# A nanobody against a Medicago defensin-like protein

Target, a defensin-like protein from Medicago truncatula: MANHISNCINLLVILATFASVQLTVEGGQCSEIVNRCQGIRCADICNVLHGKSGLGSFCDEFDACTCLFNQDPSSTNVCIIGAGACGNCDLACCNARCGHQFNGVGACVPNPGTVDRCVCAYKS

Starting nanobody (VHH): EVKLVESGGGLVQPGGSLRLSCAASGSISSFSSVGWYRQTPGKQRDLVADIISGRLTKYGDSVKGRFTISRDNTKNTVYLQMNSLKPEDTAVYYCYGLDSFGNDYWGQGTQVTVSS

Co-folded model of the target and the binder:
């Protein structure tokens, strides 16, 4: 625990604040699907779940309540977000869309009674 | 593929209690939501109770204070304790789950009838 007291502590505080700002500005944005929007208030749910880390919410065209939030850069959680329909957009198309929008991967997931959904998985 | 099976429905007098169970055939610990909906003939399914992200509970306005949702992750089971039952609680009750990719899972339903 022997450090050069004043200079090392000041440098660590400065580096920690810069690192924290840099990590929260660009990296760390994430998303998750938490419910269907019918019969609920998506914004309220997302606000309770994420609080100060919340970046907003939306209901996509498939009624998926999606929370946007900042996460700790050390998090290993995979982020999930809808990216439209797979109708004329097959698996390769969905995967390309997820790659371009999120640097992630896509899958066409079943949606009973309608077209399959393009769902992206990515890391923040 | 997770399958959801409800049990515990039946006939009960007004003011009575019932406990519904929903057994899942696989792990639901990572599901974004698990809960209960109910439906009367000719109407859409209404929210009864929902556990969101394993930590936020929501109840329909008409059941708040009377119903309690819970789950046992070791048994992959979701429960609905229904107290102070009223005739308007008569419905088919469905177990519901939503996985992290947004796929819906519905049980077959169990009838609850509140009648003297």
């Amino acid at each position: 625990m022997a450090n050069h007291i004043s200079n090392c502590i000041n440098l660590l505080v400065i580096l920690a604040t810069f690192a924290s700002v840099q990590l929260t500005v660009e990296g760390g944005q994430c998303s998750e699907i938490v419910n269907r929007c019918q019969g609920i208030r998506c914004a309220d749910i997302c606000n309770v779940l994420h609080g100060k880390s919340g970046l907003g919410s939306f209901c996509d065209e498939f009624d998926a309540c999606t929370c946007l939030f900042n996460q700790d850069p050390s998090s290993t959680n995979v982020c999930i977000i809808g990216a439209g329909a797979c109708g004329n957009c097959d698996l390769a198309c969905c995967n390309a869309r997820c790659g371009h929008q999120f640097n992630g991967v896509g899958a066409c997931v079943p949606n009973p009674g309608t077209v399959d959904r393009c769902v992206c998985a990515y890391k923040s | 593929e997770v399958k959801l099976v409800e049990s515990g429905g039946g006939l009960v007098q007004p003011g009575g209690s019932l406990r519904l169970s929903c057994a899942a055939s696989g792990s639901i610990s990572s599901f974004s939501s698990v809960g209960w909906y109910r439906q009367t003939p000719g109407k859409q399914r209404d929210l009864v109770a929902d556990i969101i992200s394993g930590r936020l509970t929501k109840y329909g306005d008409s059941v708040k204070g009377r119903f309690t949702i819970s789950r046992d992750n070791t048994k992959n089971t979701v429960y609905l304790q229904m107290n102070s039952l009223k005739p308007e609680d008569t419905a088919v009750y469905y177990c519901y789950g939503l996985d992290s990719f947004g796929n819906d899972y519905w049980g077959q339903g169990t009838q609850v009838t509140v009648s003297s």

Residues are numbered sequentially along each chain, not by an antibody scheme. All structures and binding outcomes here were computed, not measured.

The site centred on a target strand, Glu32 to Arg36, met by the nanobody's three binding loops, CDR1 to CDR3. CDR2 also covered a target helix bearing Ile45, Val48 and Leu49, while CDR3 reached the target's Ile80 and Arg117. Each round made substitutions in the working design, meaning the best nanobody so far, and was judged against it.

## The central strand and the helix

In the first round, Leu98→Tyr + Ser100→Gln left the nanobody a stronger predicted binder. In CDR3, Leu98 had rested only against target Asn35, whereas the tyrosine lay along Ile33, Val34, Asn35 and Arg36. Position 100 hardly met the target with either side chain. The broad ring was the likelier cause, though the substitutions were not separated, and both entered the working design.

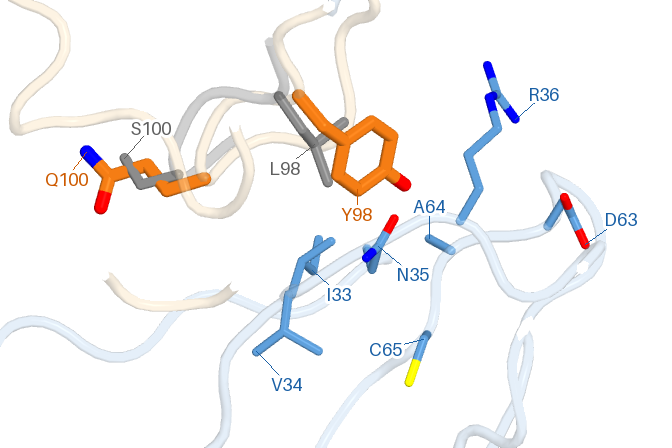
Leu98→Tyr + Ser100→Gln beside target Ile33 to Arg36, with old side chains gray, new ones orange and target residues blue. In every panel, a dashed line is a polar contact in that particular model; some don't hold up in repeat predictions, and the text doesn't count them.

With Ser33→Phe + Arg55→Gly + Asp104→Glu, the nanobody was predicted to bind far less readily. Ser33 in CDR1 had hydrogen-bonded to target Val34 and Asn35, Arg55 in CDR2 had held target Leu49, and Asp104 in CDR3 had formed a salt bridge with target Arg36. The variant could not be placed reliably, so crowding by the phenylalanine was only one possible explanation.

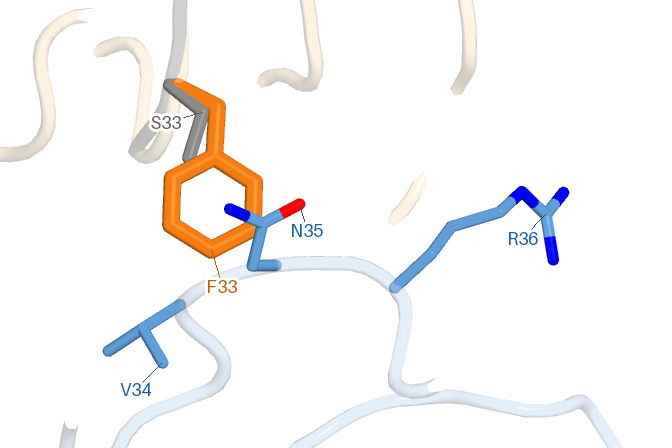
Ser33→Phe near target Val34, Asn35 and Arg36, with the variant laid onto the earlier design's pose.

Ser53→Ile + Arg55→Tyr diminished predicted affinity. Both CDR2 positions had lain against target Leu49, but the nanobody now docked differently: Ile53 met target Ile81, Ala83 and Phe102, while Tyr55 packed against target Phe58 and Asp60 and hydrogen-bonded to Glu61. These contacts apparently did not make up for the original arrangement, and the pair was dropped.

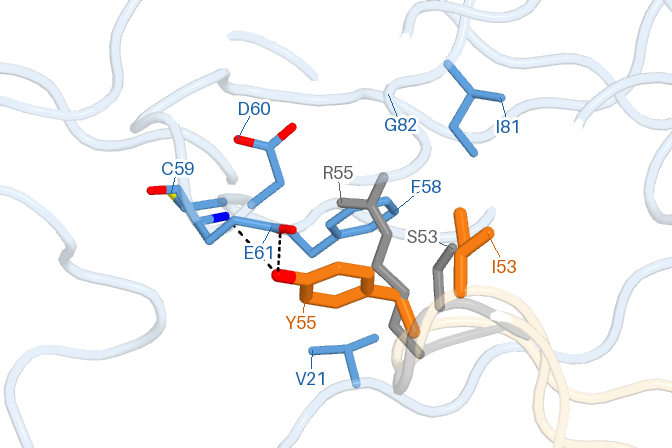
Ser53→Ile + Arg55→Tyr near target Phe58, Asp60, Glu61 and Ile81, with the old binder laid onto the new pose.

The Ser53→Arg variant was computed to bind more strongly. Serine had touched only target Leu49; arginine kept that contact, added Val34 and formed a salt bridge with Glu32. Its long chain could lie across hydrophobic residues while delivering a positive charge to the acid, which probably outweighed the loss of binder Ser33's hydrogen bond to target Val34. Arg53 joined the working design.

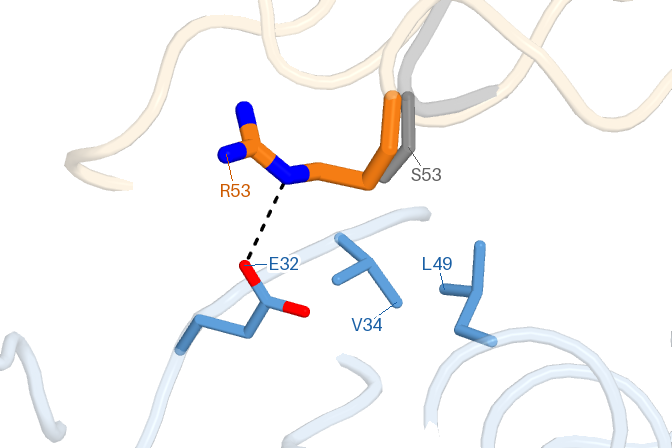
Ser53→Arg with target Glu32, Val34 and Leu49.

Modelling suggested that Ile52→Tyr + Asp104→Trp greatly loosened binding. Ile52 had sat between target Val34 and Ile45, and Asp104 had paired with target Arg36. Large rings may have fitted poorly at either place, but no dependable complex emerged to show which.

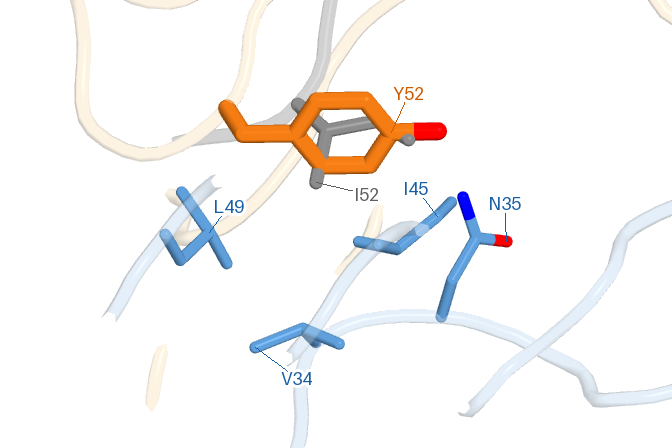
Ile52→Tyr near target Val34, Asn35, Ile45 and Leu49.

Arg55→Met + Tyr96→Val + Asp104→Thr made a much weaker predicted binder. Methionine still lay against target Leu49 but could not donate arginine's hydrogen bond to its backbone. Threonine gave up the salt bridge to target Arg36, which position 96 only grazed before and after. The lost polar contacts may have contributed, but no substitution could be singled out.

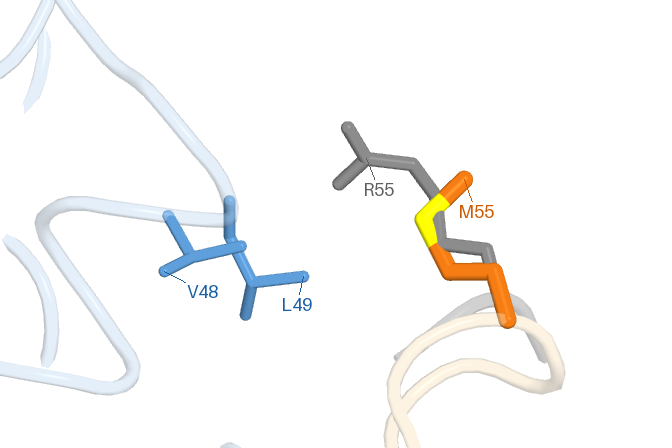
Arg55→Met beside target Val48 and Leu49.

## Around target Asn35 and Arg36

After Ser33→Ala + Lys58→Met + Asp99→Asn, the nanobody was expected to bind more readily. Position 33 stayed at the margin of target Val34 and Asn35, Met58 gave up lysine's contact with target Ile45, and Asn99 just brushed target Ile33.

The gains appeared elsewhere. The binder's framework Tyr37 settled against target Arg36, Tyr96 hydrogen-bonded to target Asn35, and Tyr98 bonded to that residue's backbone, although Asp104 lost its salt bridge. This suggested a small reseating on the strand, and all three substitutions were carried forward.

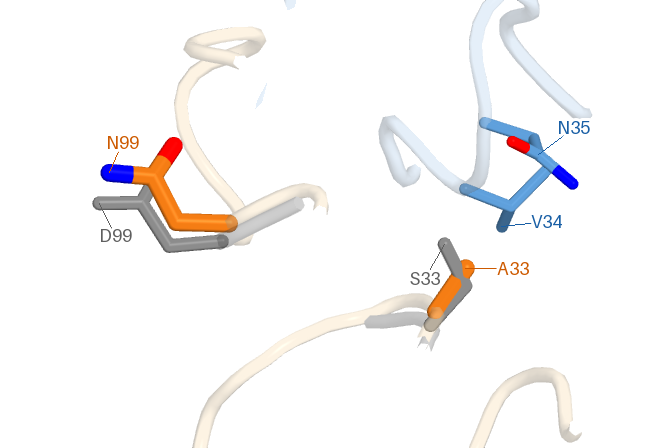
Ser33→Ala + Asp99→Asn, shown with target Val34 and Asn35.

Predicted affinity fell with Arg55→Leu + Tyr96→Asp + Asn103→Thr. Leu55 lost hold of target Leu49, and Thr103 lacked asparagine's hydrogen bond to the backbone of target Pro110. Asp96 traded tyrosine's hydrogen bond and packing for a salt bridge to target Arg36, which Asp104 also rejoined. Extra charge pairing there apparently could not offset the losses.

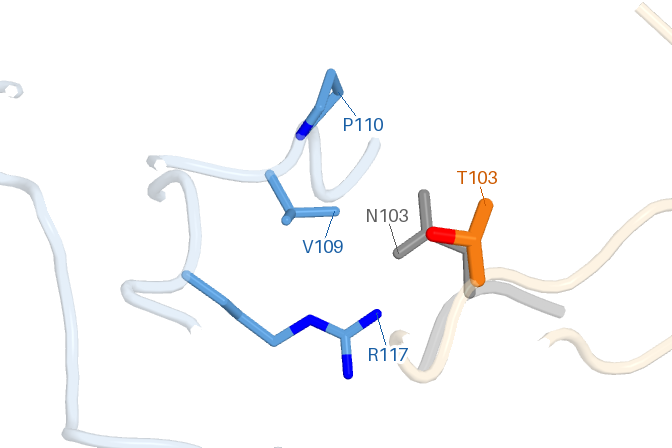
Asn103→Thr near target Val109, Pro110 and Arg117.

The Ala33→Ser + Tyr98→Trp + Phe101→Arg variant was computed to bind far more weakly, and its position on the target was uncertain. Serine had been tolerated at position 33 earlier, so suspicion fell on CDR3. Tryptophan might not have fitted Tyr98's place along the strand, and arginine put a charge where Phe101 had met the target's hydrophobic Ile80 and Val109, close to its positive Arg117.

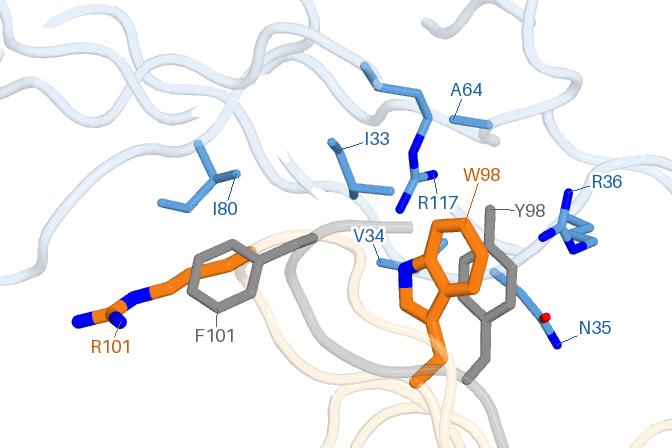
Tyr98→Trp + Phe101→Arg near target Ile33 to Arg36, Ile80 and Arg117.

The model suggested that Ser32→Gly left binding about unchanged. In CDR1, serine had hydrogen-bonded to the backbone of target Ile33 and packed against Val34, while glycine scarcely reached either. Binder Tyr37 and Tyr98 also lost contacts, but new packing by Ala33 on target Asn35 and Arg53 on target Glu32 may have compensated. The working design kept Ser32.

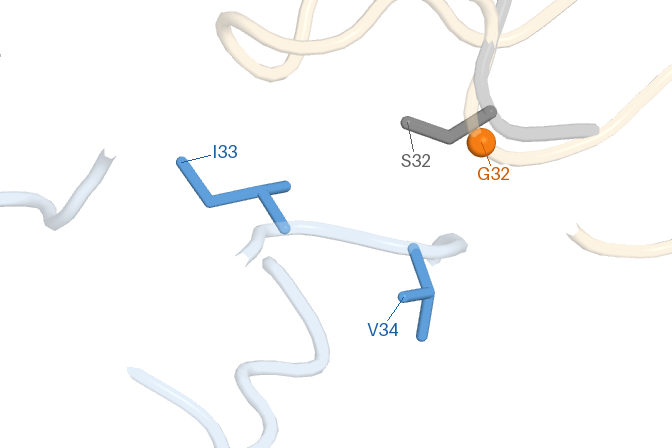
Ser32→Gly beside target Ile33 and Val34.

## CDR3 and the patch at target Ile80

Phe101→Asn alone left a far weaker predicted binder. Asparagine retained the backbone hydrogen bond to target Arg117 and the contact with Val109, but no longer covered Ile80. Across the interface, binder Tyr37 and Tyr96 lost contacts with the strand. A small polar side chain seemed a poor match for this hydrophobic patch, and the ring may also have steadied the whole loop.

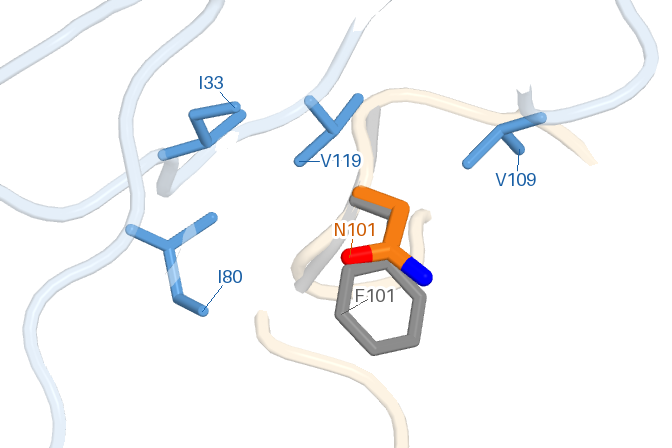
Phe101→Asn among target Ile33, Ile80, Val109 and Val119.

Carrying Leu56→Gly + Phe101→Trp, the nanobody was predicted to bind much less readily. Leu56 in CDR2 had covered target Ile45, Val48 and Leu49, and glycine had no side chain to do so. Tryptophan kept target Ile80 and Val109 and reached Val119, but lost the backbone hydrogen bond to Arg117. Either change could have been costly.

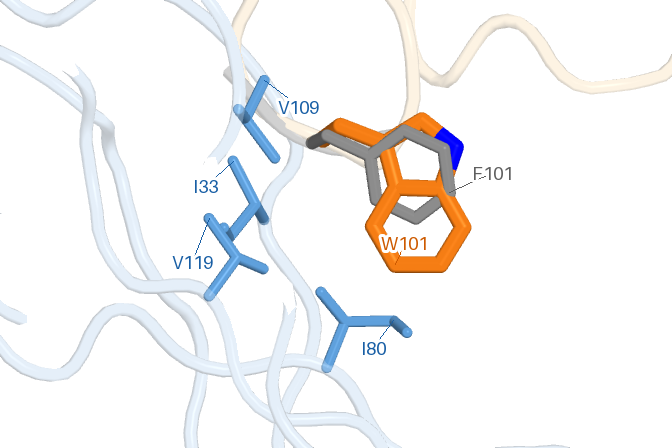
Phe101→Trp among target Ile33, Ile80, Val109 and Val119.

Tyr98→Val + Gln100→Val lowered computed affinity. Val98 touched only target Asn35, losing tyrosine's spread along the strand and its hydrogen bond, while position 100 remained peripheral. Binder Gly102 also lost its bond to target Arg117, and the return of Asp104's salt bridge did not rescue the variant. The result again pointed to the value of the ring at 98.

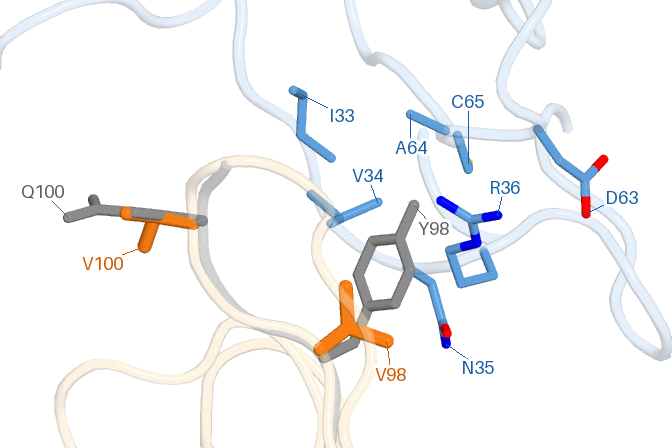
Tyr98→Val + Gln100→Val beside target Ile33 to Arg36.

Overall, the Asp50→Ser + Phe101→Tyr variant was expected to bind more weakly. Tyr101 reproduced phenylalanine's contacts, but the shorter Ser50 in CDR2 lost aspartate's hydrogen bond to target Asn35. Binder Tyr96 and Tyr98 lost their hydrogen bonds to that residue too. Disruption around Asn35 was the more visible explanation, although a cost from the new hydroxyl at 101 could not be excluded.

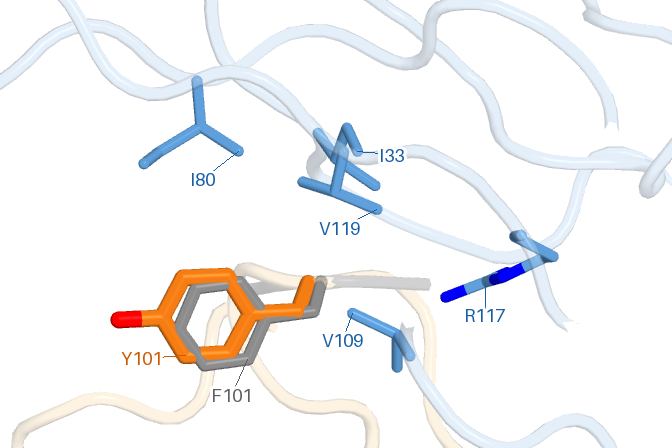
Phe101→Tyr near target Ile80, Val109, Arg117 and Val119.

## CDR2 on the helix and CDR3 on the strand

In the modelled complex, Arg55→Lys made little difference to binding. Lysine still packed against target Leu49 but did not hydrogen-bond to its backbone, so that bond appeared dispensable, at least with a long, positive side chain in place. Arg55 stayed in the working design.

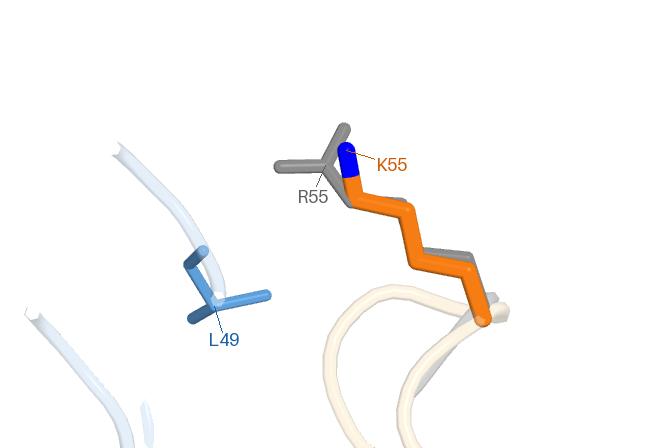
Arg55→Lys beside target Leu49.

Ile52→Gly + Arg55→Val + Tyr98→Trp produced a far weaker predicted binder. The substitutions shortened the side chains that had met target Ile45 and Leu49 and enlarged the ring lying on the strand. As with the earlier Trp98 variant, no trustworthy pose was found, but accompanying changes both times prevented blaming tryptophan alone.

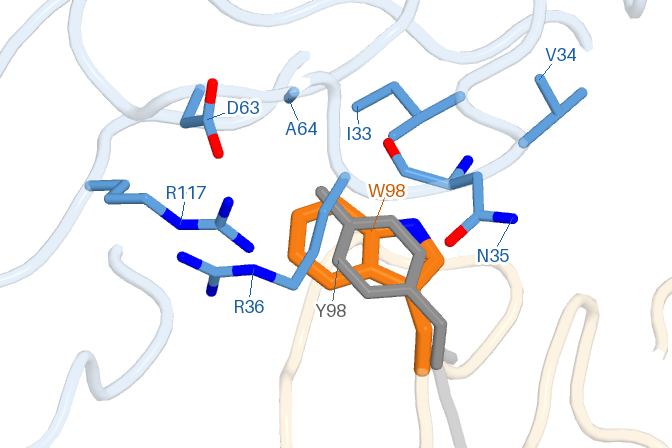
Tyr98→Trp near target Ile33 to Arg36 and Arg117.

With Leu56→Ala + Tyr98→Leu + Phe101→Tyr, the nanobody was computed to bind less readily. Ala56 only skimmed target Val48 and Leu49, and Leu98 again touched just Asn35. Tyr101 kept target Ile80 and the bond to Arg117 but exchanged Val109 for Val119. Thinner coverage of both helix and strand plausibly explained the decline, and the working design stood.

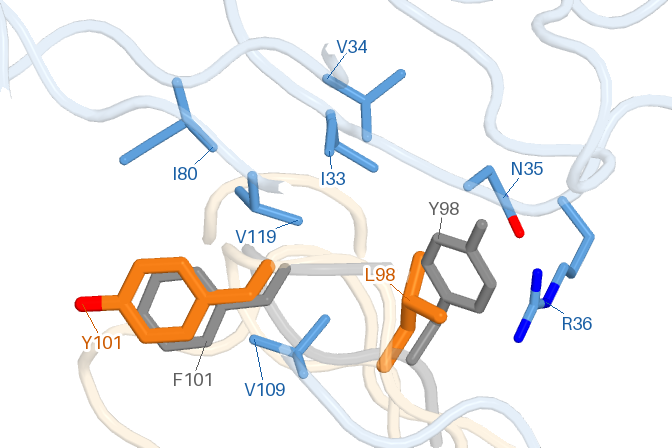
Tyr98→Leu + Phe101→Tyr near target Ile33 to Arg36, Ile80, Val109 and Val119.

## What this target asks of a binder

The best design combined Ser33→Ala + Ser53→Arg + Lys58→Met + Leu98→Tyr + Asp99→Asn + Ser100→Gln. It was predicted to bind far better than the starting nanobody, with a confidently modelled interface.

Final nanobody: EVKLVESGGGLVQPGGSLRLSCAASGSISSFSAVGWYRQTPGKQRDLVADIIRGRLTMYGDSVKGRFTISRDNTKNTVYLQMNSLKPEDTAVYYCYGYNQFGNDYWGQGTQVTVSS

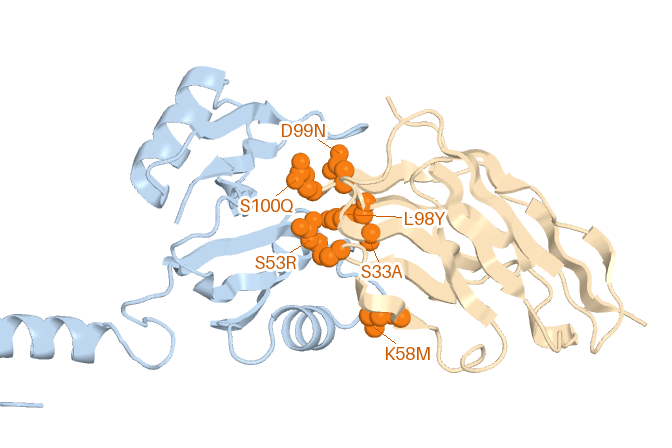
The whole final complex, with the target pale blue, the binder pale orange and side chains that differ from the start as orange spheres.

The predictions favored a binder that covered strand, helix and hydrophobic patch together. The clearest evidence, from single substitutions, supported arginine at binder position 53, reaching target Glu32, and phenylalanine at 101, over target Ile80 and Val109. Combined substitutions supported tyrosine at 98 along the strand, Asp50 and Tyr96 as hydrogen-bond partners for target Asn35, and aliphatic Ile52 and Leu56 on the helix. Arginine and lysine served about equally at 55, and Ser32 could give way to glycine.

The predictions disfavored a small polar residue at 101 and, less certainly, shortened side chains on the helix, a bulky ring at 33 or 52, and tryptophan or aliphatic residues at 98. A salt bridge to target Arg36 was not enough by itself: several weaker predicted binders had one, and the best design did not.